# A nanobody against bacterial tRNA-specific adenosine deaminase

The nanobody covers a surface of bacterial tRNA-specific adenosine deaminase where loops bearing aromatic and small polar side chains lie beside a helix rich in charged residues. All structures and binding outcomes here are computed predictions, and none has been measured in an assay.

Target sequence: MVQNAGNSLAGQRDVHFMEMALEEARQAAREGEIPVGAVLVRDGQVLARDHNRREQDRDATAHAEFLVIRQACRLLRRWRLSDTTLYVTLEPCPMCAGAIWNARVGRLVYGAWDSAAGSCGSQFNLPAHPSLNFRTEVTAGVLEEECRKILQDFLKARR

Starting nanobody: QVQLQESGGGLVQPGGSLRLSCSASGSSGSFDGMGWYRQALGKQRELVANISINGFSAYIDSVKGRFTISRDNAKNMVYLQMNSLKPEDTAVYFCNARLALGGGIGDEEEYWGQGTQVTVSS

Predicted starting complex, target first:
């Protein structure tokens, strides 16, 4: 069996988990929420998956990233998540970028950039801030066009 | 009306270099995000590099260390310096620009150029 030299196992894994995050984003859209989904993974196993619930929960902090971080901390009975990777369909906002740093999330993978408020490579780049003693590894642009399209389609339908 | 125009494509030997440029006209201000995408014959268009208004850049793994994205906000220009070119880099390269509209997450206008051909061949 011959593997394609242009495909890495790490890249295939990232696409797989981002596809799961996209399915959470689709569920958010079906529920009338802005379609952002997240999956938190450790050692190839999903610890938590969720999507944006801001409107349903009437909770300004009910972002996909924040929800999965809290769920994983409760599941593992600890606050450090340095052995985890967070997959999220949209670049984290300032709150979620801070939560990622606070939880010591080892790696962040995101799909689409948030030009307006993105804090992991658009308006700010909190994970790379030189004053922070912990650095989350960041991979951006995984399934970027798919992640962007679901947001565009949702907004066009509501115009 | 916003218009994007790419330039700098061409034929180059493996290991060579090219610099792509994209000029944007018709905007009263700087774009919030700009990037380069490419589409090889028979393949889906893919992201190559993104650069934010504040100069934060990101690249796909296959071009890291070889390509450098940069922008000149005063001139509404974005550039892609492509070094150590390989045959698999052959594609039409498209400039993309995004302008946030102020309505929150995902509320932005997106613009595309016509594309410029890059061919890496002996």
């Amino acid at each position: 069996m011959v593997q394609n030299a242009g495909n890495s196992l790490a890249g295939q894994r990232d696409v797989h988990f981002m596809e799961m995050a996209l399915e959470e984003a689709r569920q958010a859209a079906r529920e009338g929420e802005i379609p952002v989904g997240a999956v938190l993974v450790r050692d190839g196993q999903v610890l938590a998956r969720d999507h944006n619930r801001r409107e349903q929960d009437r909770d300004a902090t009910a972002h996909a990233e924040f929800l999965v971080i809290r769920q994983a901390c409760r599941l593992l009975r600890r606050w450090r998540l340095s052995d985890t990777t967070l997959y999220v369909t949209l670049e984290p906002c300032p709150m979620c970028a801070g939560a990622i740093w606070n939880a010591r999330v080892g790696r962040l993978v995101y799909g689409a950039w948030d030009s307006a408020a993105g804090s992991c490579g658009s308006q700010f780049n909190l994970p790379a801030h030189p004053s922070l003693n912990f650095r989350t590894e960041v991979t951006a642009g995984v399934l970027e066009e798919e992640c962007r399209k679901i947001l565009q389609d949702f907004l066009k339908a509501r115009r | 009306q916003v218009q994007l125009q790419e330039s700098g494509g061409g034929l180059v030997q493996p290991g060579g270099s090219l610099r792509l440029s994209c000029s944007a006209s018709g905007s009263s201000g700087s774009f919030d995000g700009m990037g380069w995408y490419r589409q090889a014959l028979g393949k889906q268009r893919e992201l190559v590099a993104n650069i934010s208004i504040n100069g934060f850049s990101a690249y796909i793994d296959s071009v890291k260390g070889r390509f450098t994205i940069s922008r000149d906000n005063a001139k509404n220009m974005v550039y892609l310096q492509m070094n150590s070119l390989k045959p698999e880099d052959t594609a039409v390269y498209f400039c993309n620009a995004r302008l946030a509209l102020g309505g929150g997450i995902g509320d932005e206008e997106e613009y595309w150029g016509q594309g410029t051909q890059v061919t890496v061949s002996s």

Residues are numbered sequentially along each chain, without an antibody numbering scheme. Each variant is made from, and compared with, the working design: the best so far, initially the starting nanobody.

## The CDR loops across the site

Problem: What does D32M+N50L+D107T do to the design?

Solution: It ranks far worse, with no reliable binding pose. In the working design, binder Asp32 rests against target Ser115, binder Asn50 against target Trp113, and binder Asp107 forms a salt bridge with target Arg159. The variant strips charge or polarity from all these places, so the cause cannot be singled out.

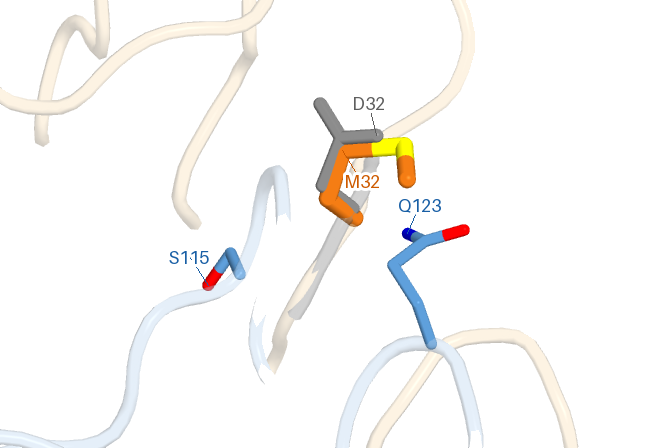
D32M near target Ser115 and Gln123, with the old side chain gray, the new one orange and target residues blue. Only one of the repeated predictions is pictured each time, with dashes for its possible hydrogen bonds; the text goes by what most predictions agree on, which may be fewer bonds.

Problem: How does F56Q+E110D fare?

Solution: Predicted binding is much weaker, and the pose is uncertain. Binder Phe56, in CDR2, originally covers target Gly121, Phe124 and Asn125, while binder Glu110, in CDR3, pairs with target Arg148 and hydrogen-bonds to Gln152. Glutamine gives up nonpolar surface, and aspartate, though still negative, may be too short.

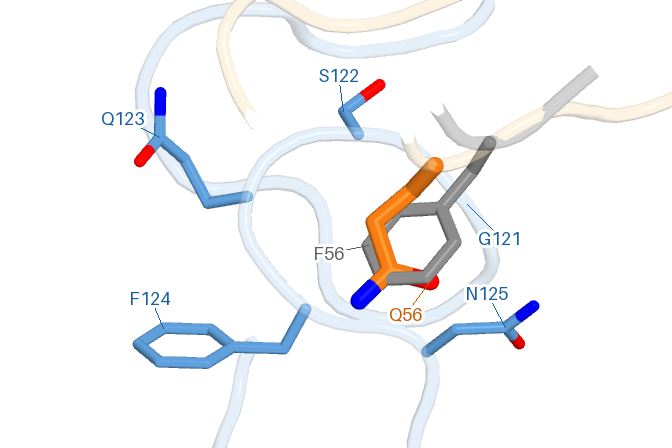
F56Q beside the target loop from Gly121 to Asn125.

Problem: What follows from S52P+E108K?

Solution: A large predicted loss follows, leaving no dependable pose. Proline lacks the hydroxyl with which binder Ser52 can bond to the backbone of target Ser122. Lysine reverses the charge of binder Glu108, a hydrogen-bond partner of target Ser115. That reversal or proline's rigid backbone could be responsible.

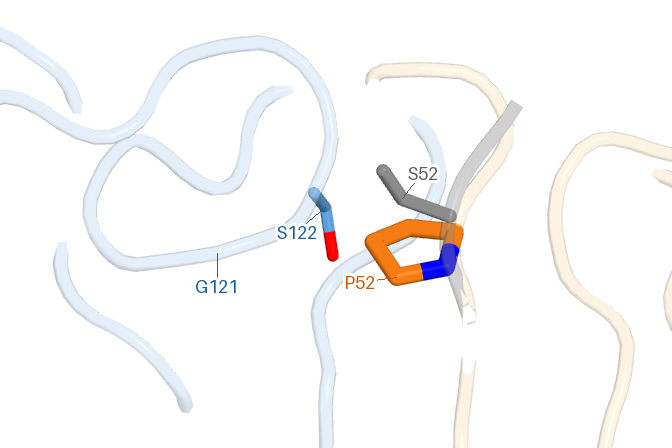
S52P laid onto the earlier design's pose, with target Gly121 and Ser122.

Problem: Where does I53Y+F56L+A58M, all in CDR2, rank?

Solution: It comes out far behind in the prediction and cannot be placed with confidence. Beforehand, binder Ile53 grazes target Gln123, binder Phe56 lies against target Phe124, and binder Ala58 meets target Trp113. Enlarging positions 53 and 58 while removing the ring at 56 may spoil the loop's fit.

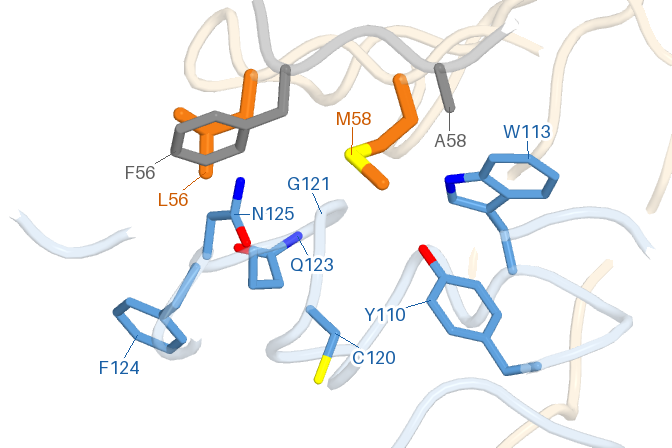
F56L+A58M among target residues including Trp113, Gly121 and Phe124.

Problem: What is the effect of D32E+F56L+G106F?

Solution: The variant ranks much worse, its pose unresolved. Besides losing the Phe56 ring, the binder lengthens the acid beside target Ser115 and adds bulk at Gly106, which only brushes target Leu155. Glycine permits backbone shapes that other residues resist, and CDR3 may need that freedom.

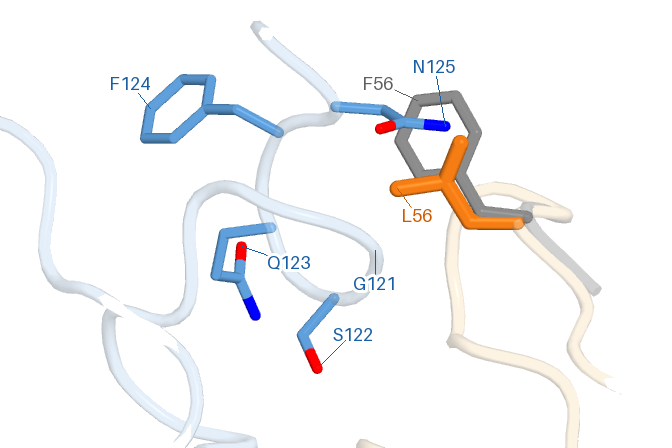
F56L overlaid on the earlier design's pose, beside target Gly121 to Asn125.

Problem: And D32E+G33M+F56L?

Solution: This too is a large predicted loss without a trustworthy pose. Binder Gly33, in CDR1, lies just within reach of target Ser115, where methionine may not fit. However, the D32E+F56L pair shared with the previous variant could account for both results.

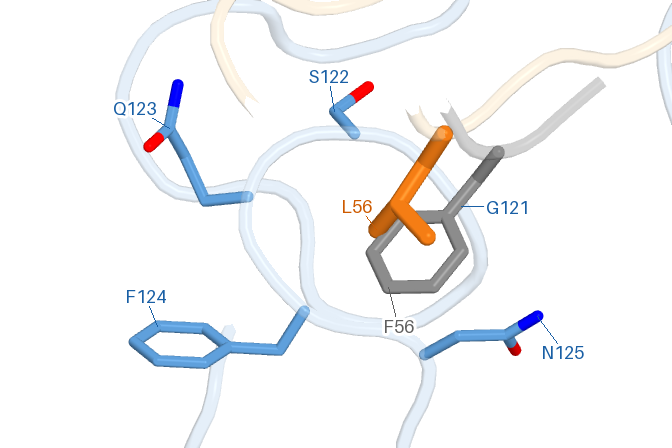
F56L with target Gly121, Ser122, Gln123, Phe124 and Asn125.

## Around target Ser115 and the neighbouring helix

Problem: How does D32H+N50M+A100V compare?

Solution: It comes out behind in the prediction. Binder His32 only skims target Ser115 and Gln123, whereas aspartate sat against Ser115. Binder Met50 keeps contact with target Trp113, and binder Val100 meets target Ser115 and Ala116 more fully than alanine did. Binder Arg98 gains a salt bridge to target Glu144 but nears target Arg148, and binder Asp61 approaches target Asp14. These like charges and the looser fit at 32 may outweigh the added contacts.

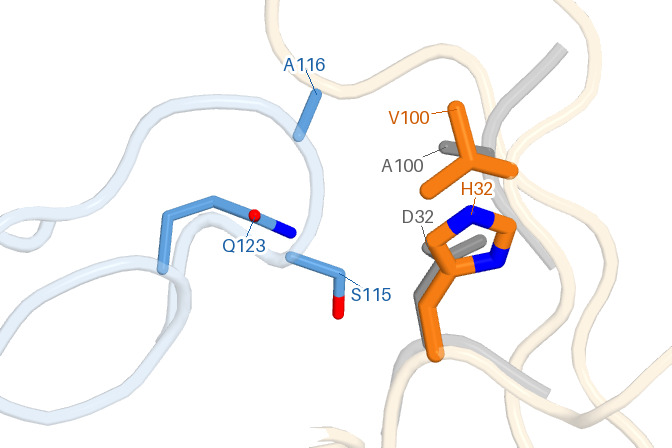
A100V+D32H near target Ser115, Ala116 and Gln123.

Problem: What happens with N54D+I105V+E110G?

Solution: Predicted binding is far weaker, and no clear pose emerges. In the working design, binder Asn54 hydrogen-bonds to the backbone of target Gln123, and binder Ile105 leans on target Leu90. Aspartate loses the amide's hydrogen-bond donor, valine has less reach, and glycine removes the acid facing target Arg148. Any of these could contribute.

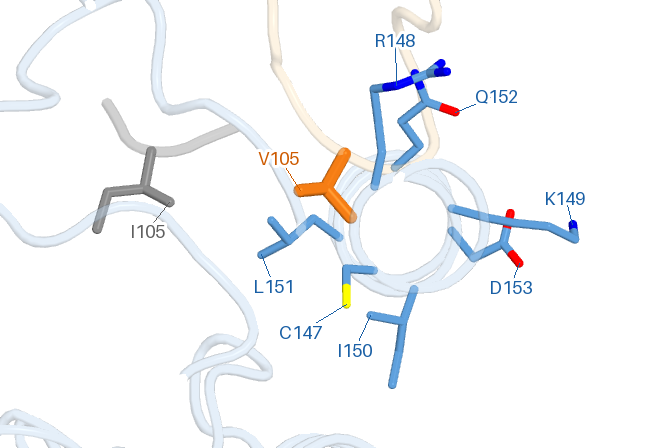
I105V laid onto the earlier design's pose, with target Cys147 to Asp153.

Problem: What does L101Y+G106L, within CDR3, bring?

Solution: It brings a large predicted loss and an uncertain placement. Binder Leu101 has no consistent target contact, and binder Gly106 scarcely reaches target Leu155, so lost contacts explain little. Crowding or an altered loop shape is possible.

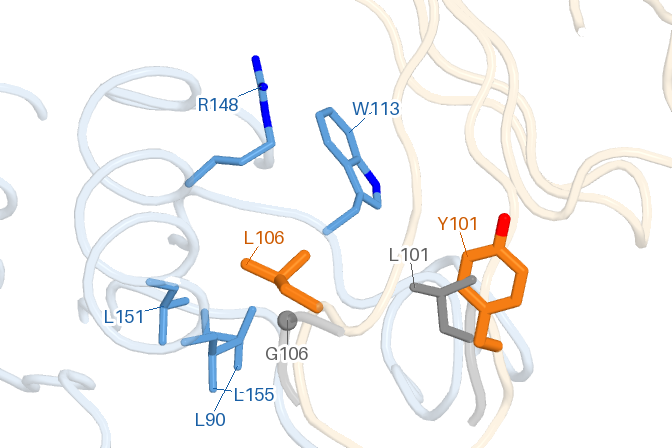
G106L+L101Y with target Leu90, Trp113, Arg148, Leu151 and Leu155.

Problem: Where does G33H+F56L+R98Y stand?

Solution: It ranks far worse, with no reliable pose. Binder Gly33 and Arg98 touch target Ser115 only lightly, and rings at both positions might crowd it. F56L again accompanies a large loss, but has not been tested alone.

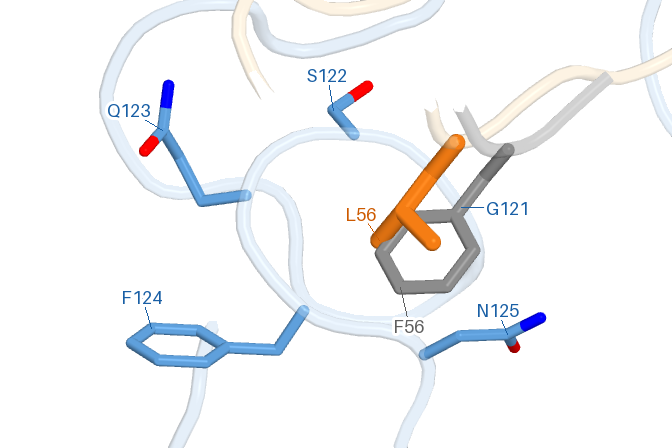
F56L next to the target stretch from Gly121 to Asn125.

Problem: How does the prediction respond to N50L+E108Q?

Solution: Predicted binding is weaker. Binder Leu50 still lies against target Trp113, and binder Gln108 keeps the hydrogen bond to target Ser115, so the direct contacts do not explain it. Elsewhere, binder Tyr37 loses its packing with target Glu145, and binder Arg45 and Arg98 approach the like-charged target Arg148. This may offset a new salt bridge from Arg98 to target Glu144.

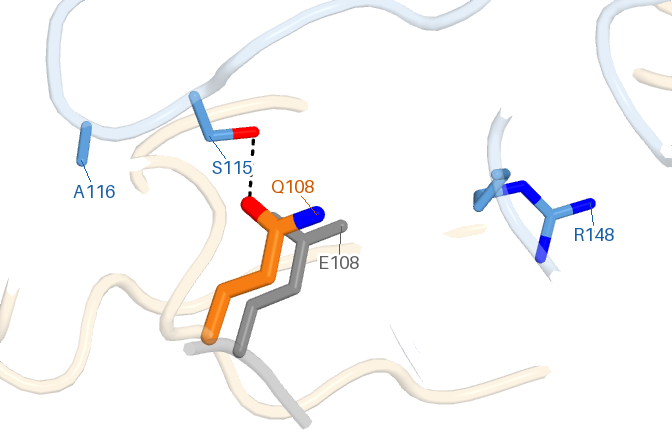
E108Q with target Ser115, Ala116 and Arg148.

Problem: What comes of D32S+N50T?

Solution: It comes out ahead in the prediction and becomes the working design. Binder Ser32 stays against target Ser115 and adds a hydrogen bond to it, while binder Thr50 keeps contact with target Trp113. The pose shifts: binder Tyr37 gains a hydrogen bond to Trp113, binder Arg45 settles against target Glu145 while nearing Arg148, and binder Phe56 leaves target Gly121. Small hydroxyl side chains may let the surfaces seat better, though neither mutation can be credited alone.

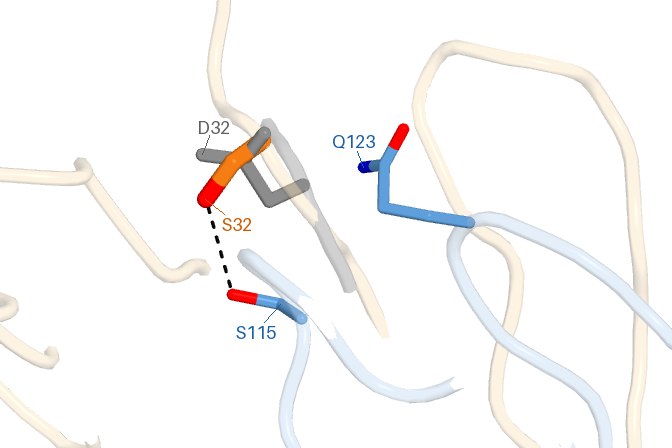
D32S beside target Ser115 and Gln123.

## The target's Ser122 loop and the region of Arg159

Problem: What does adding S52G+F56I+D107N do?

Solution: It gives a large predicted gain, and all three mutations join D32S+N50T in the working design. Binder Gly52 gives up the hydrogen bond to target Ser122 and now just brushes it. Binder Ile56 covers target Gly121, Ser122 and Phe124, where phenylalanine spanned Ser122 to Asn125. Binder Asn107 replaces the salt bridge to target Arg159 with a hydrogen bond, and binder Asn54 loses its bond to target Gln123. Since polar contacts are lost, the gain may come from a better shape match between a slimmer CDR2 and the target loop.

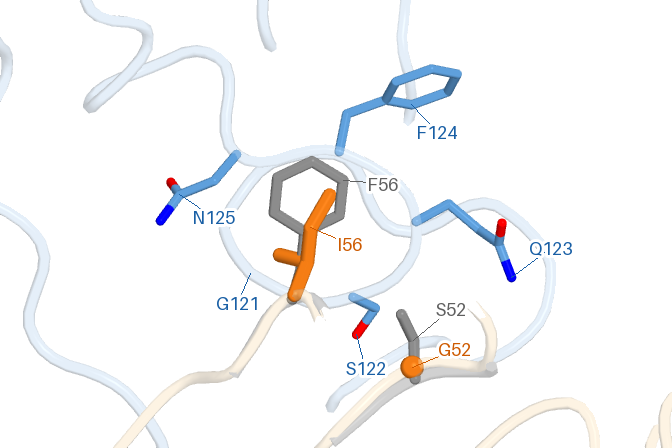
F56I+S52G beside target Gly121 to Asn125.

Problem: How does T50S+N107D fare?

Solution: It ranks about level, so the working design keeps Thr50 and Asn107. Binder Ser50 still rests on target Trp113, and binder Asp107 restores the salt bridge to target Arg159. Unless the effects cancel, neither threonine's methyl nor the charge matters much, which points to CDR2 as the source of the preceding gain.

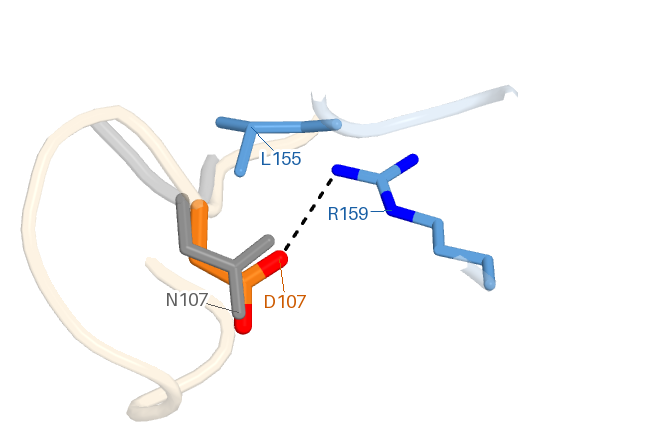
N107D with target Leu155 and Arg159.

Problem: What is the result of G52N+I56F+N107D?

Solution: It falls far behind in the prediction. Yet binder Asn52 hydrogen-bonds to the backbone of target Ser122 and Gln123, binder Asp107 pairs with target Arg159, and binder Arg98 gains a bond to the backbone of target Trp113. Binder Phe56 meets target Gln123 and Phe124, losing isoleucine's hold on Gly121 and Ser122. Because N107D appeared tolerable before, the bulkier CDR2 is the likelier cause, suggesting that fit matters more here than added hydrogen bonds.

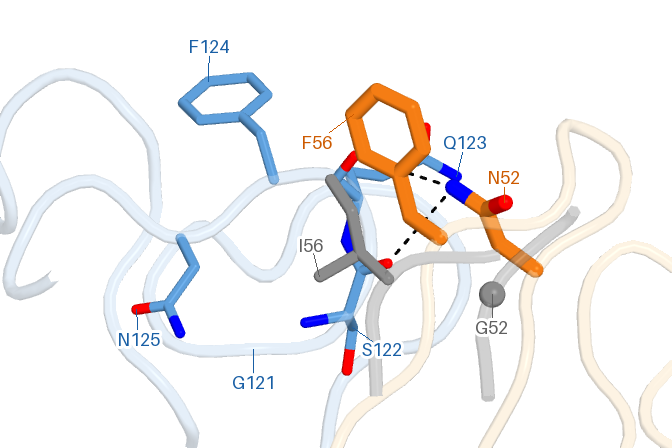
I56F+G52N with the target loop from Gly121 to Asn125.

Problem: Where does S32Y+N107G rank?

Solution: It ranks worse. Binder Tyr32 loses serine's hydrogen bond and merely grazes target Ser115 and Gln123, while binder Gly107 lets go of target Arg159. Either loss could matter, and a new bond from binder Arg98 to the backbone of target Trp113 apparently does not compensate.

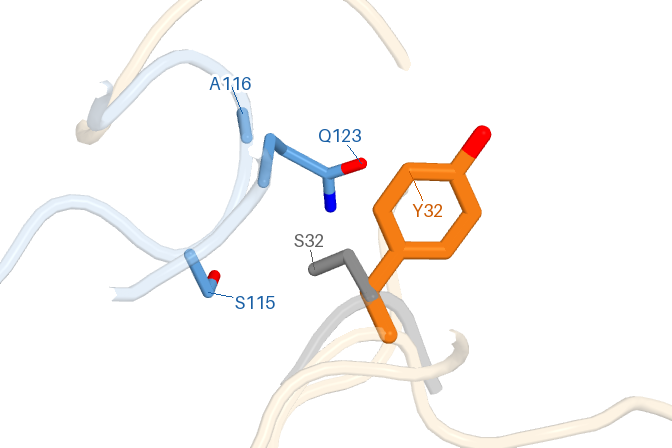
S32Y near target Ser115, Ala116 and Gln123.

Problem: What happens with G33A+N96T+G106K?

Solution: Predicted binding is much weaker, with no dependable pose. In the working design, binder Gly33 lightly touches target Trp113 and Ser115, binder Asn96 skims Trp113, and binder Gly106 brushes target Asp114, Leu151 and Leu155. Such faint contacts explain little, but the glycines may supply needed room or flexibility.

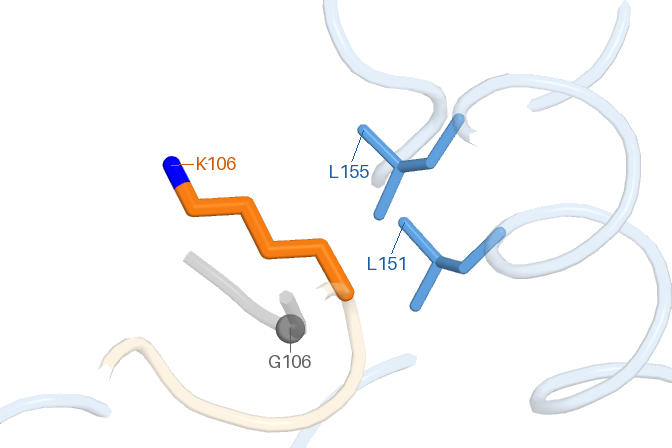
G106K beside target Leu151 and Leu155.

## The whole interface

The best design carries D32S+N50T+S52G+F56I+D107N. It ranks far better than the starting nanobody, and its interface is predicted with confidence.

Final sequence: QVQLQESGGGLVQPGGSLRLSCSASGSSGSFSGMGWYRQALGKQRELVATIGINGISAYIDSVKGRFTISRDNAKNMVYLQMNSLKPEDTAVYFCNARLALGGGIGNEEEYWGQGTQVTVSS

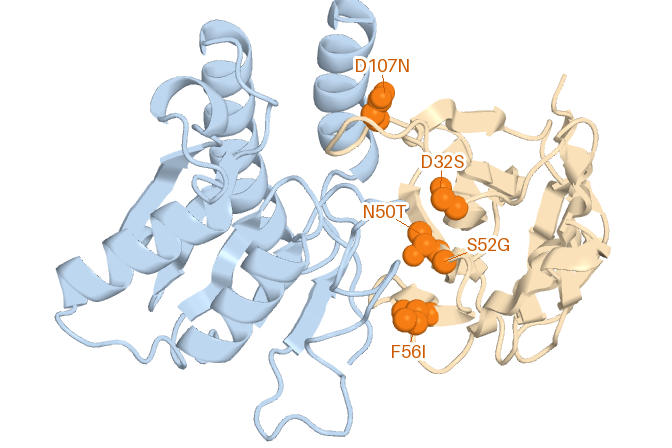
The final complex, with the target pale blue, the binder pale orange and side chains that differ from the start as orange spheres.

Against the target's loops, the predictions favor compact binder side chains: serine at 32 to bond with target Ser115, threonine or serine at 50 against target Trp113, and glycine at 52 together with isoleucine at 56, which covers target Gly121, Ser122 and Phe124. At binder position 107, either asparagine or aspartate can engage target Arg159. These preferences are inferred from mutations made in groups.

The favored design also retains binder Glu108 for target Ser115, and binder Glu110 for target Arg148 and Gln152. Binder Tyr37, Leu47 and Arg98 span target Trp113 and Glu144, while binder Arg45 pairs with target Glu145, although the framework residues among these were never varied.

The predictions disfavor combinations that put larger side chains at binder positions 32, 50 or 52, place leucine or glutamine at 56, replace Gly33 or Gly106, or alter the glutamates at 108 and 110. They also argue against adding hydrogen bonds in CDR2 at the expense of its fit to the target loop.